Improving a minibinder against a TetR/AcrR family regulator

The target is a TetR/AcrR family transcriptional regulator from Rathayibacter.

Target sequence: MNDSETTFRTPPTQERAQQTVDRMLDATRVLLLENRGAWPTTAAVAQRAGVSIGILYRYFRGQRDLVTTSRREDPVAVAHTALVRAAGMAASAPASDQRSKRQAVAALNDFIAALADEPDAVRSAELYE

Starting binder: VSLREFIRRLLAAVRENARTGRLPPRDIRSEDEEWRYGQKRLRRAGFTLDEFLEIMREAARRQ

The predicted pose of the binder on its target:
Amino acid sequence: MNDSETTFRTPPTQERAQQTVDRMLDATRVLLLENRGAWPTTAAVAQRAGVSIGILYRYFRGQRDLVTTSRREDPVAVAHTALVRAAGMAASAPASDQRSKRQAVAALNDFIAALADEPDAVRSAELYE
Amino acid sequence: VSLREFIRRLLAAVRENARTGRLPPRDIRSEDEEWRYGQKRLRRAGFTLDEFLEIMREAARRQ
């Protein structure tokens, strides 16, 4: 083991920045659960994440940016969006369109798989009505 | 039936299936097998395909 060699690692500052961003995204997700999907204020997110409001605005433009980013990086939210789209298309398609129905069922299977992987799947599912 | 209630019933059925050890075929990724698997999952949760589609259509309208 070569303790004297320089390692090729992400600088500590970049890792701390990513950890700070992750805390704010996690806080946003938790607050969305607590608020039954109502968007949390930036002040609430900052307080929950343990960061100053100034730090929050360094990384995010505001409330919408926090919520949309949080959902974009959440596999359950992504799978739910795909399900709603696929099933809506199938429900609007002619009854003879079996391909759209098969796609809706496939999207359902993917969504349930994503939910099953969440530590608190039932509570997470309540966000995606 | 609301989307929330649909999801709760479906998850309950998924958890029951996992507890009993009934799993989908591991090696089969064909469209037919995925279709049969999804239909079975809906049936175990007490839903028809038409009910599923209508629940999702209603949810999409609220968006």
């Amino acid at each position: 083991m070569n303790d004297s060699e320089t390692t090729f690692r992400t600088p500590p500052t970049q890792e701390r920045a990513q950890q700070t961003v992750d805390r704010m995204l996690d806080a946003t997700r938790v607050l969305l659960l607590e608020n039954r999907g109502a968007w949390p204020t930036t002040a609430a997110v900052a307080q929950r994440a343990g960061v100053s409001i100034g730090i929050l605005y360094r990384y995010f433009r505001g409330q919408r940016d926090l919520v949309t980013t949080s959902r974009r990086e959440d596999p359950v939210a992504v799978a739910h969006t795909a399900l709603v789209r696929a099933a809506g298309m199938a429900a609007s398609a002619p009854a003879s369109d079996q391909r759209s129905k098969r796609q809706a069922v496939a999207a359902l299977n993917d969504f349930i798989a994503a939910l099953a992987d969440e530590p608190d799947a039932v509570r997470s599912a309540e966000l995606y009505e | 039936v609301s989307l929330r209630e649909f999801i709760r019933r479906l998850l309950a059925a998924v958890r029951e299936n996992a507890r009993t050890g009934r799993l989908p075929p591991r090696d089969i990724r064909s469209e037919d097998e995925e279709w049969r698997y999804g239909q079975k999952r809906l049936r175990r949760a007490g839903f028809t395909l038409d009910e599923f589609l209508e629940i999702m259509r209603e949810a999409a309208r609220r968006q």

All structures and binding effects described here come from computation, not experiment.

In round 1, with the starting binder as the baseline, what comes of changing its tryptophan 35 to tyrosine? Prediction: the two designs come out about level. The smaller ring on the binder's second helix still lies against the target's Lys101, Arg102 and Val105, so it seems an adequate stand-in. The baseline stays.

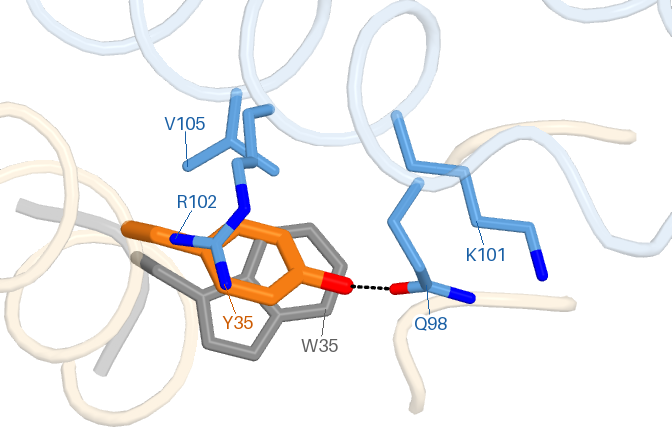
Tryptophan 35 to tyrosine near the target's Lys101, Arg102 and Val105, with the old side chain gray, the new one orange and target residues blue. Throughout, dashed lines are the polar contacts of just the one model drawn; a bond that most other predictions lack is treated as absent in the text.

Round 2 changes leucine 3 to valine, leucine 42 to alanine and arginine 57 to serine. How does the binder fare? Prediction: a large loss, with no reliable placement on the target. The original side chains touch the target's Glu129, Leu108 and Ala91, respectively. Shortening them together may remove too much support, though the blame cannot be divided.

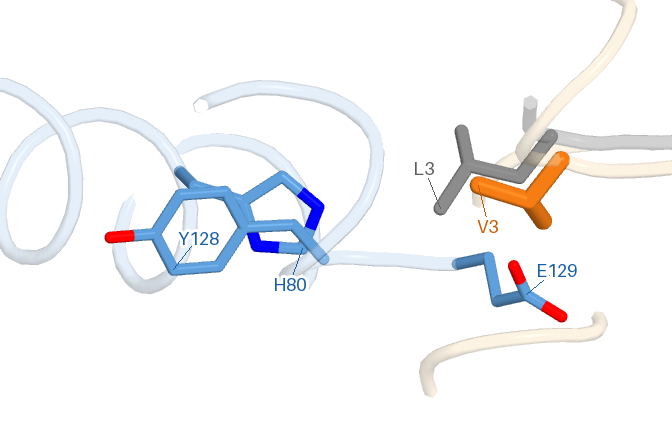
Leucine 3 to valine, with the target's His80, Tyr128 and Glu129.

What about leucine 11 to valine, arginine 26 to lysine and tryptophan 35 to valine in round 3? Prediction: the modelled interface deteriorates. The binder's Val11 keeps the target's Leu115 and Val122 and adds Ala121, while loop position 26 has no lasting contact either way. The binder's Val35 reaches Arg102 but loses Lys101 and Val105, a possible cost that this combination does not isolate.

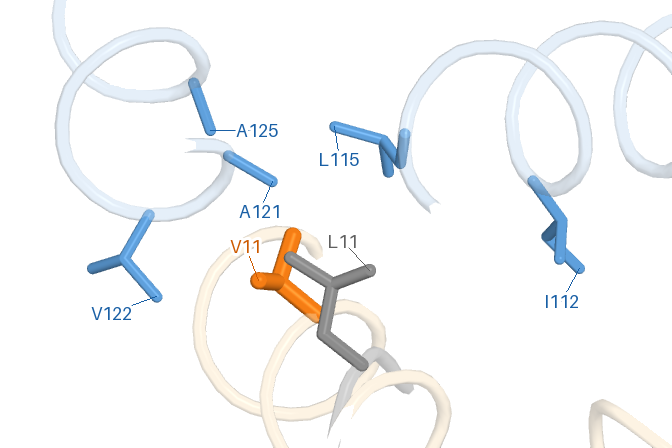
Leucine 11 to valine, with the target's Leu115, Ala121 and Val122.

Does aspartate 32 to threonine make a difference in round 4? Prediction: essentially none. The binder gives up a salt bridge to the target's Arg102, while its Glu34 gains a hydrogen bond to the target's Asn109. The bridge appears dispensable, as charge pairs exposed to water often are.

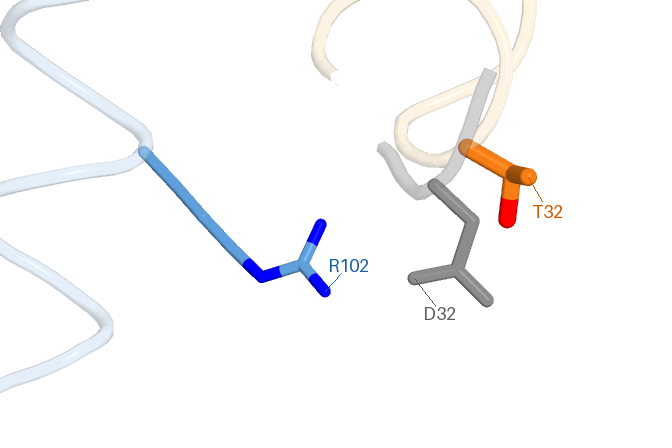
Aspartate 32 to threonine, with the target's Arg102.

Round 5 combines leucine 3 to proline, arginine 41 to lysine and leucine 53 to tyrosine. Where does that leave the design? Prediction: roughly where it was. The binder's Pro3 lets go of the target's Glu129, and its Lys41 still rests on Ile112. Its Tyr53 trades Ala87 for Ala90, Ala91 and Lys101, hydrogen bonding to that lysine's backbone. Gains and losses may cancel, and nothing is kept.

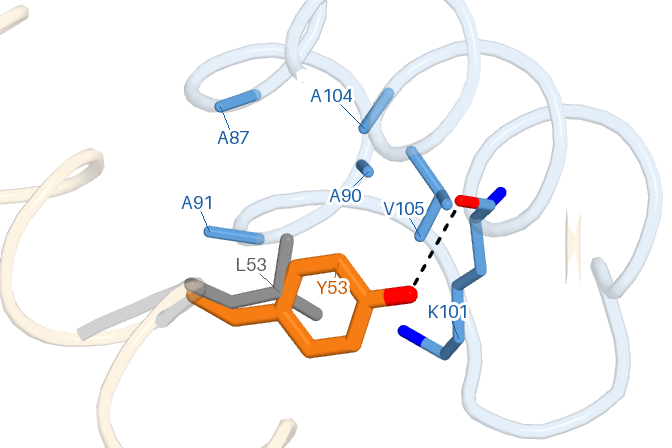
Leucine 53 to tyrosine, with the target's Ala87, Ala90, Ala91 and Lys101.

What follows in round 6 from phenylalanine 6 to glutamine, leucine 10 to serine and leucine 53 to tryptophan? Prediction: the design falls far behind and has no dependable bound arrangement. The binder's Phe6 and Leu10 originally cover the target's Leu108, with Leu10 also meeting Ile112. Polar replacements plausibly suit this greasy surface poorly, but a bulky tryptophan where leucine met the target's Ala87 could also contribute.

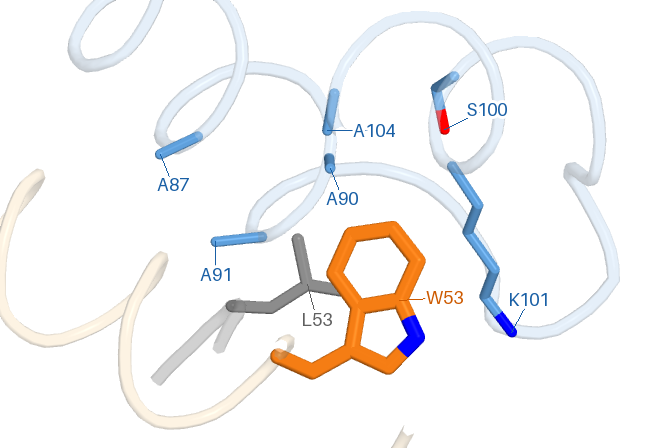
Leucine 53 to tryptophan, with the target's Ala87, Ala90, Ala91 and Lys101.

Round 7 tries valine 14 to tyrosine, phenylalanine 52 to tryptophan and leucine 53 to tyrosine. How do these larger side chains do? Prediction: they score far below the baseline. The binder's Tyr14 adds the target's Ala116 to Ile112, Trp52 adds Val105 to Leu83, Ala104 and Leu108, and Tyr53 moves from Ala87 to Ala90 and Lys101. Contacts alone do not explain the drop, though crowding is conceivable.

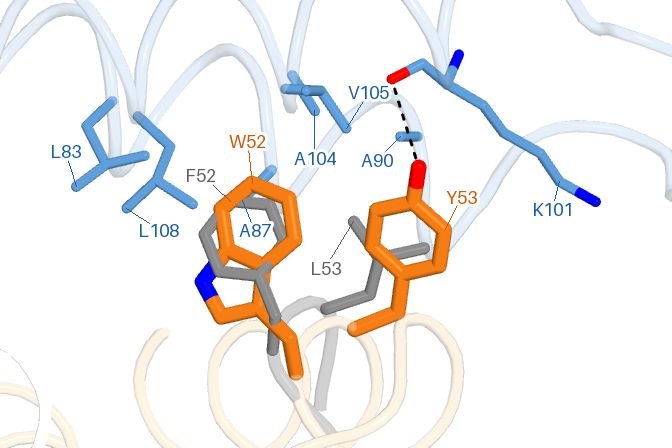
Phenylalanine 52 to tryptophan and leucine 53 to tyrosine, with the target's Leu83, Ala87, Lys101, Val105 and Leu108.

Would arginine 15 to isoleucine matter in round 8? Prediction: little changes. The arginine only grazes the target's Ala121 and Val122, and the isoleucine finds no consistent partner, so there is apparently little to lose.

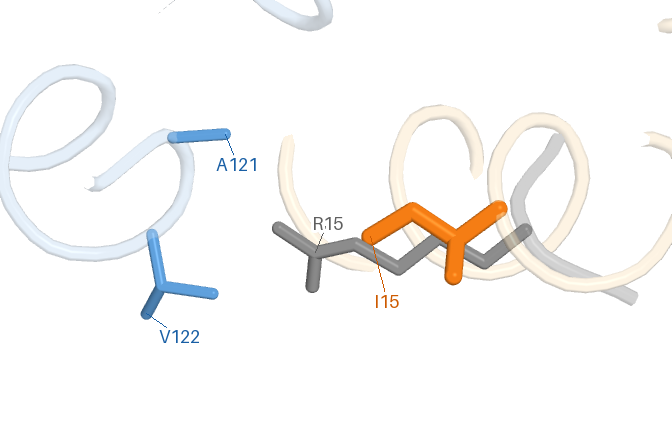
Arginine 15 to isoleucine, with the target's Ala121 and Val122.

What does phenylalanine 6 to tyrosine do in round 9? Prediction: it is expected to hurt. The binder's positions 6 and 10 both come away from the target's Leu108, and its Leu11 leaves Leu115. The added hydroxyl may be hard to accommodate in nonpolar surroundings, unsettling the first helix.

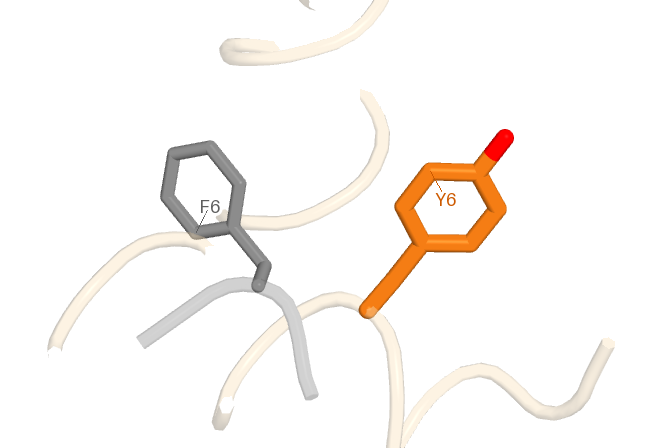
Phenylalanine 6 to tyrosine, with the old binder laid onto the new pose and no target residue near enough to draw.

Round 10 brings leucine 10 to methionine, aspartate 32 to isoleucine and phenylalanine 52 to isoleucine. What is the result? Prediction: a large loss, leaving the binder's position uncertain. The salt bridge from position 32 was expendable in round 4, so suspicion falls more on the binder's Leu10 and Phe52, which between them cover the target's Leu83, Ala104, Leu108 and Ile112. Neither is tested alone.

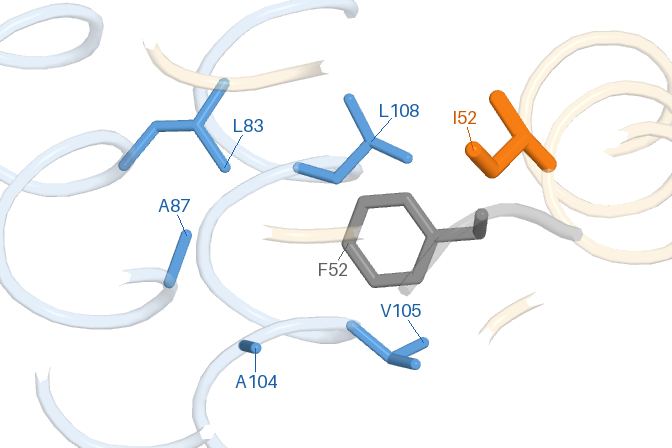
Phenylalanine 52 to isoleucine, with the target's Leu83, Ala104 and Leu108.

How does leucine 3 to asparagine fare in round 11? Prediction: the modelled interface improves. The leucine rested against the target's charged Glu129, whereas the asparagine hydrogen bonds to His80, suggesting that a small polar group suits this edge. The binder's Ile7 gains the target's His80 and Tyr128, and its Leu10 gains Phe111, although its Arg4 loses a salt bridge to Glu129. This design becomes the baseline.

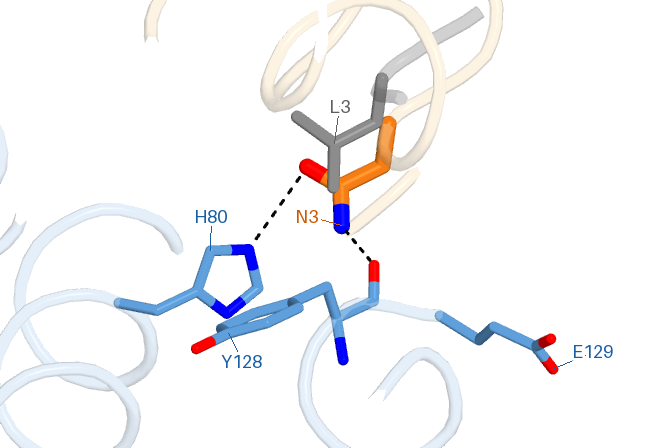
Leucine 3 to asparagine, with the target's His80, Tyr128 and Glu129.

Round 12 adds leucine 11 to alanine, arginine 15 to glutamate and tryptophan 35 to methionine. What happens? Prediction: the design comes out ahead. The binder's Ala11 touches the target's Ala121 and Val122 as well as Leu115, perhaps because a small residue lets the helices sit closer. Position 15 swaps a hydrogen bond to the target's Pro119 backbone for bonds to the backbone of Ala121 and Val122, despite the like charge of Asp120 nearby. The binder's Met35 keeps Arg102 and Val105 but releases Lys101. The credit belongs to the set, and all three substitutions join the baseline.

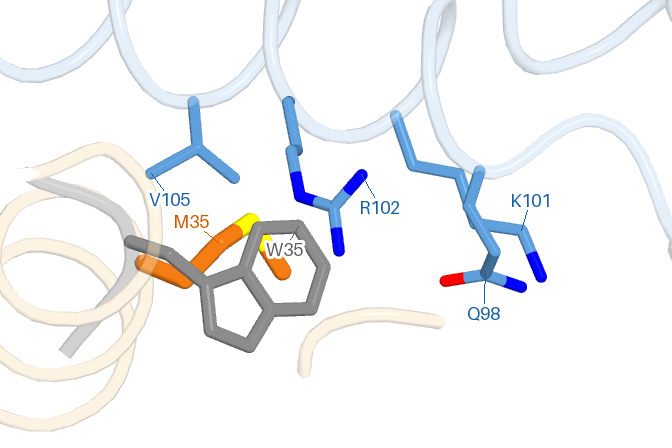
Tryptophan 35 to methionine, with the target's Lys101, Arg102 and Val105.

What is the effect of arginine 26 to isoleucine in round 13? Prediction: no clear gain or loss. In the current baseline this loop arginine leans on the target's Asn109 and forms a salt bridge with Asp110. Isoleucine does neither, so these contacts seem to contribute little.

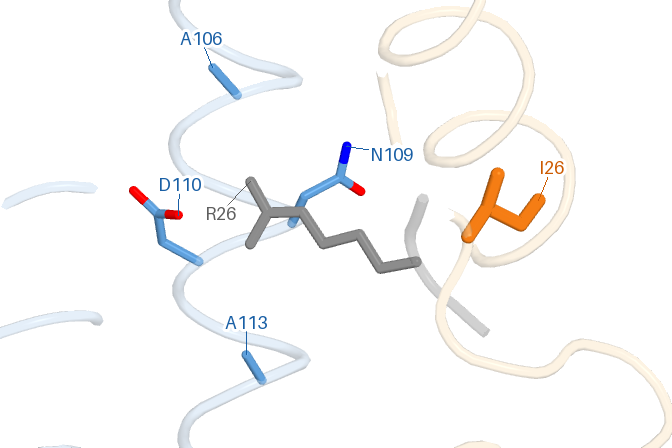
Arginine 26 to isoleucine, with the target's Asn109 and Asp110.

Round 14 changes alanine 11 to leucine, methionine 35 to tryptophan and methionine 56 to alanine. How does it compare? Prediction: the modelled interface deteriorates sharply. The binder's Leu11 loses the target's Val122, Trp35 regains Lys101, and Ala56 keeps Ala87 but cannot reach Leu83 or Val84. The binder's Asn3 also loses its hydrogen bonds. The first two substitutions undo part of round 12, and the third may leave a nonpolar patch uncovered, so the cause could be shared.

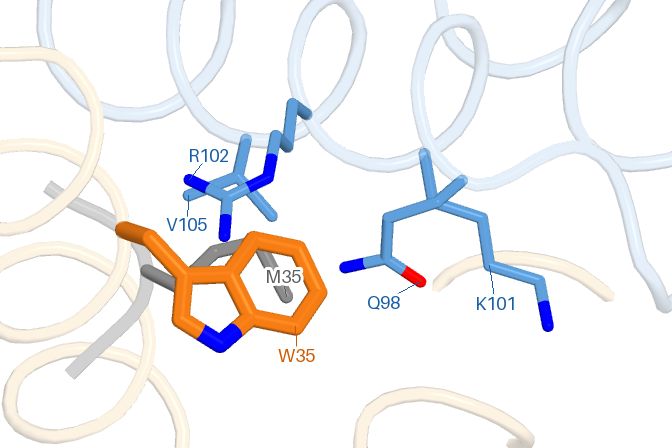
Methionine 35 to tryptophan, with the target's Lys101, Arg102 and Val105.

And arginine 8 to tyrosine in round 15? Prediction: it scores below the baseline. A salt bridge to the target's Glu126 gives way to a ring resting on Val122. Unlike the charge pairs removed in rounds 4 and 13, this one appears to be worth keeping.

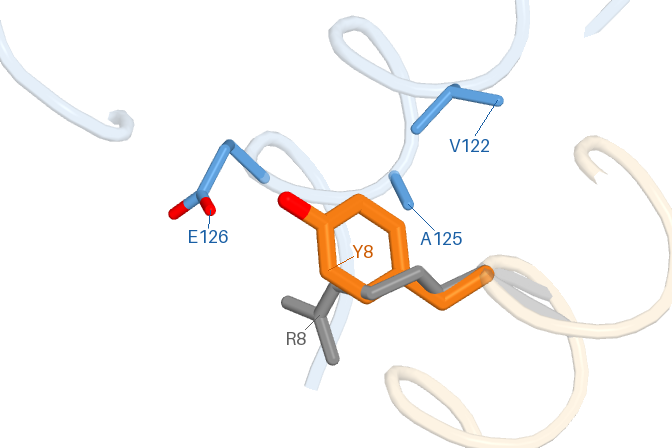
Arginine 8 to tyrosine, with the target's Val122 and Glu126.

What does round 16 show with asparagine 3 to histidine? Prediction: a loss. Histidine still hydrogen bonds to the target's His80, but its other bond moves from the backbone of Glu129 to that of Tyr128. The binder's Arg4 loses Tyr128, and its Ile7 loses His80. The bigger ring may displace its neighbours, so hydrogen bonding alone seems insufficient here.

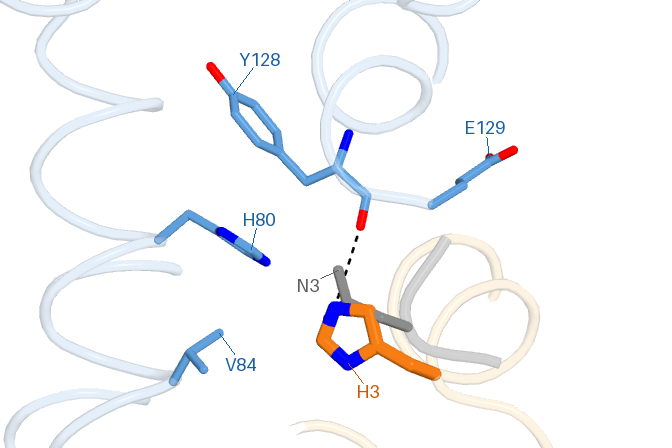
Asparagine 3 to histidine, with the target's His80, Tyr128 and Glu129.

Does methionine 35 to isoleucine shift the balance in round 17? Prediction: it is about even. Isoleucine stays against the target's Arg102 and gives up Val105. Together with round 1, this suggests a tolerant position, and it weakens the case against Val35 in round 3. Methionine stays.

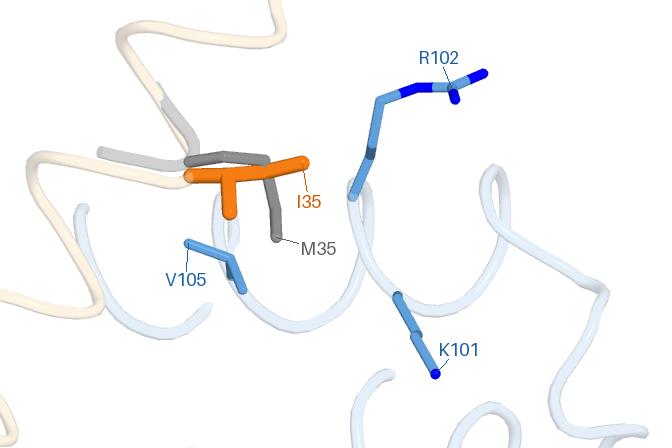
Methionine 35 to isoleucine, with the target's Arg102 and Val105.

Round 18 tests isoleucine 7 to leucine, glutamate 15 to methionine and arginine 57 to histidine. What is the outcome? Prediction: the design lands far behind. The binder's Leu7 retains the target's Phe111 but loses His80, Ala125 and Tyr128. Its Met15 lies against Asp120, Ala121 and Val122 without glutamate's backbone hydrogen bonds, while His57 still touches Ala91. The binder's Asn3 also loses its bond to His80. A poorer fit along the first helix is the likely explanation, though no single substitution is isolated.

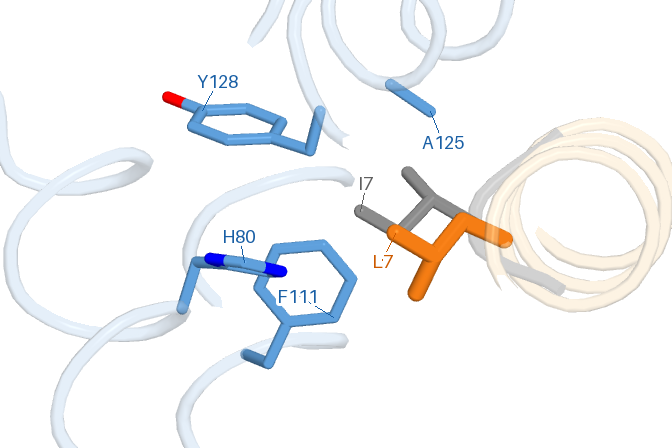
Isoleucine 7 to leucine, with the target's His80, Phe111, Ala125 and Tyr128.

The best design overall is the one from round 12, carrying leucine 3 to asparagine, leucine 11 to alanine, arginine 15 to glutamate and tryptophan 35 to methionine. It comes out far ahead of the starting binder in the prediction, with a confidently modelled interface.

Final binder: VSNREFIRRLAAAVEENARTGRLPPRDIRSEDEEMRYGQKRLRRAGFTLDEFLEIMREAARRQ

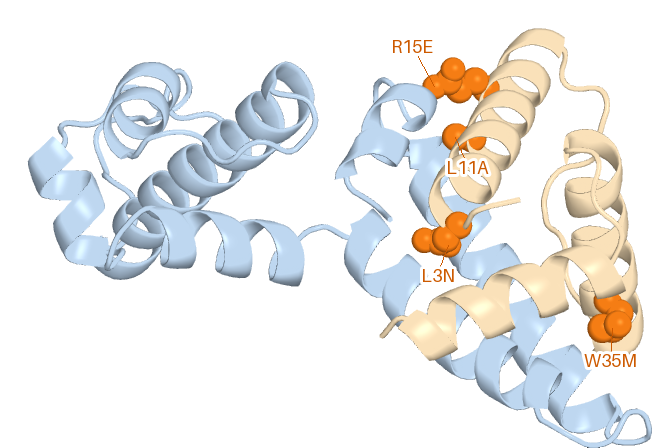
The whole final complex, with the target pale blue, the binder pale orange and the side chains that differ from the start as orange spheres.

The predictions favor a binder that covers the target's nonpolar helical surface with closely fitting side chains. On the binder's first helix, Ile7 meets the target's His80, Phe111, Ala125 and Tyr128, and Leu10 meets Phe111, Ile112 and Leu115. The binder's Leu42 lies on the target's Leu108, while its Phe52 and Met56 cover the patch around Leu83 and Ala87. Every design altering one of these five falls far behind, although always with other substitutions present.

Around that core, the predictions favor a compact polar asparagine at binder position 3, facing the target's His80 and Glu129, and an arginine at position 8, paired with Glu126. Alanine at 11 and glutamate at 15, near the target's Ala121 and Val122, are favored as a set with methionine at 35. Position 35 accepts several side chains, and the salt bridges from binder positions 26 and 32 look optional.

The predictions argue against tyrosine at binder positions 6 or 8, histidine at 3, and combinations that shrink, add polarity to or greatly enlarge the core side chains. A close fit appears to matter more to this target than simply touching more of it.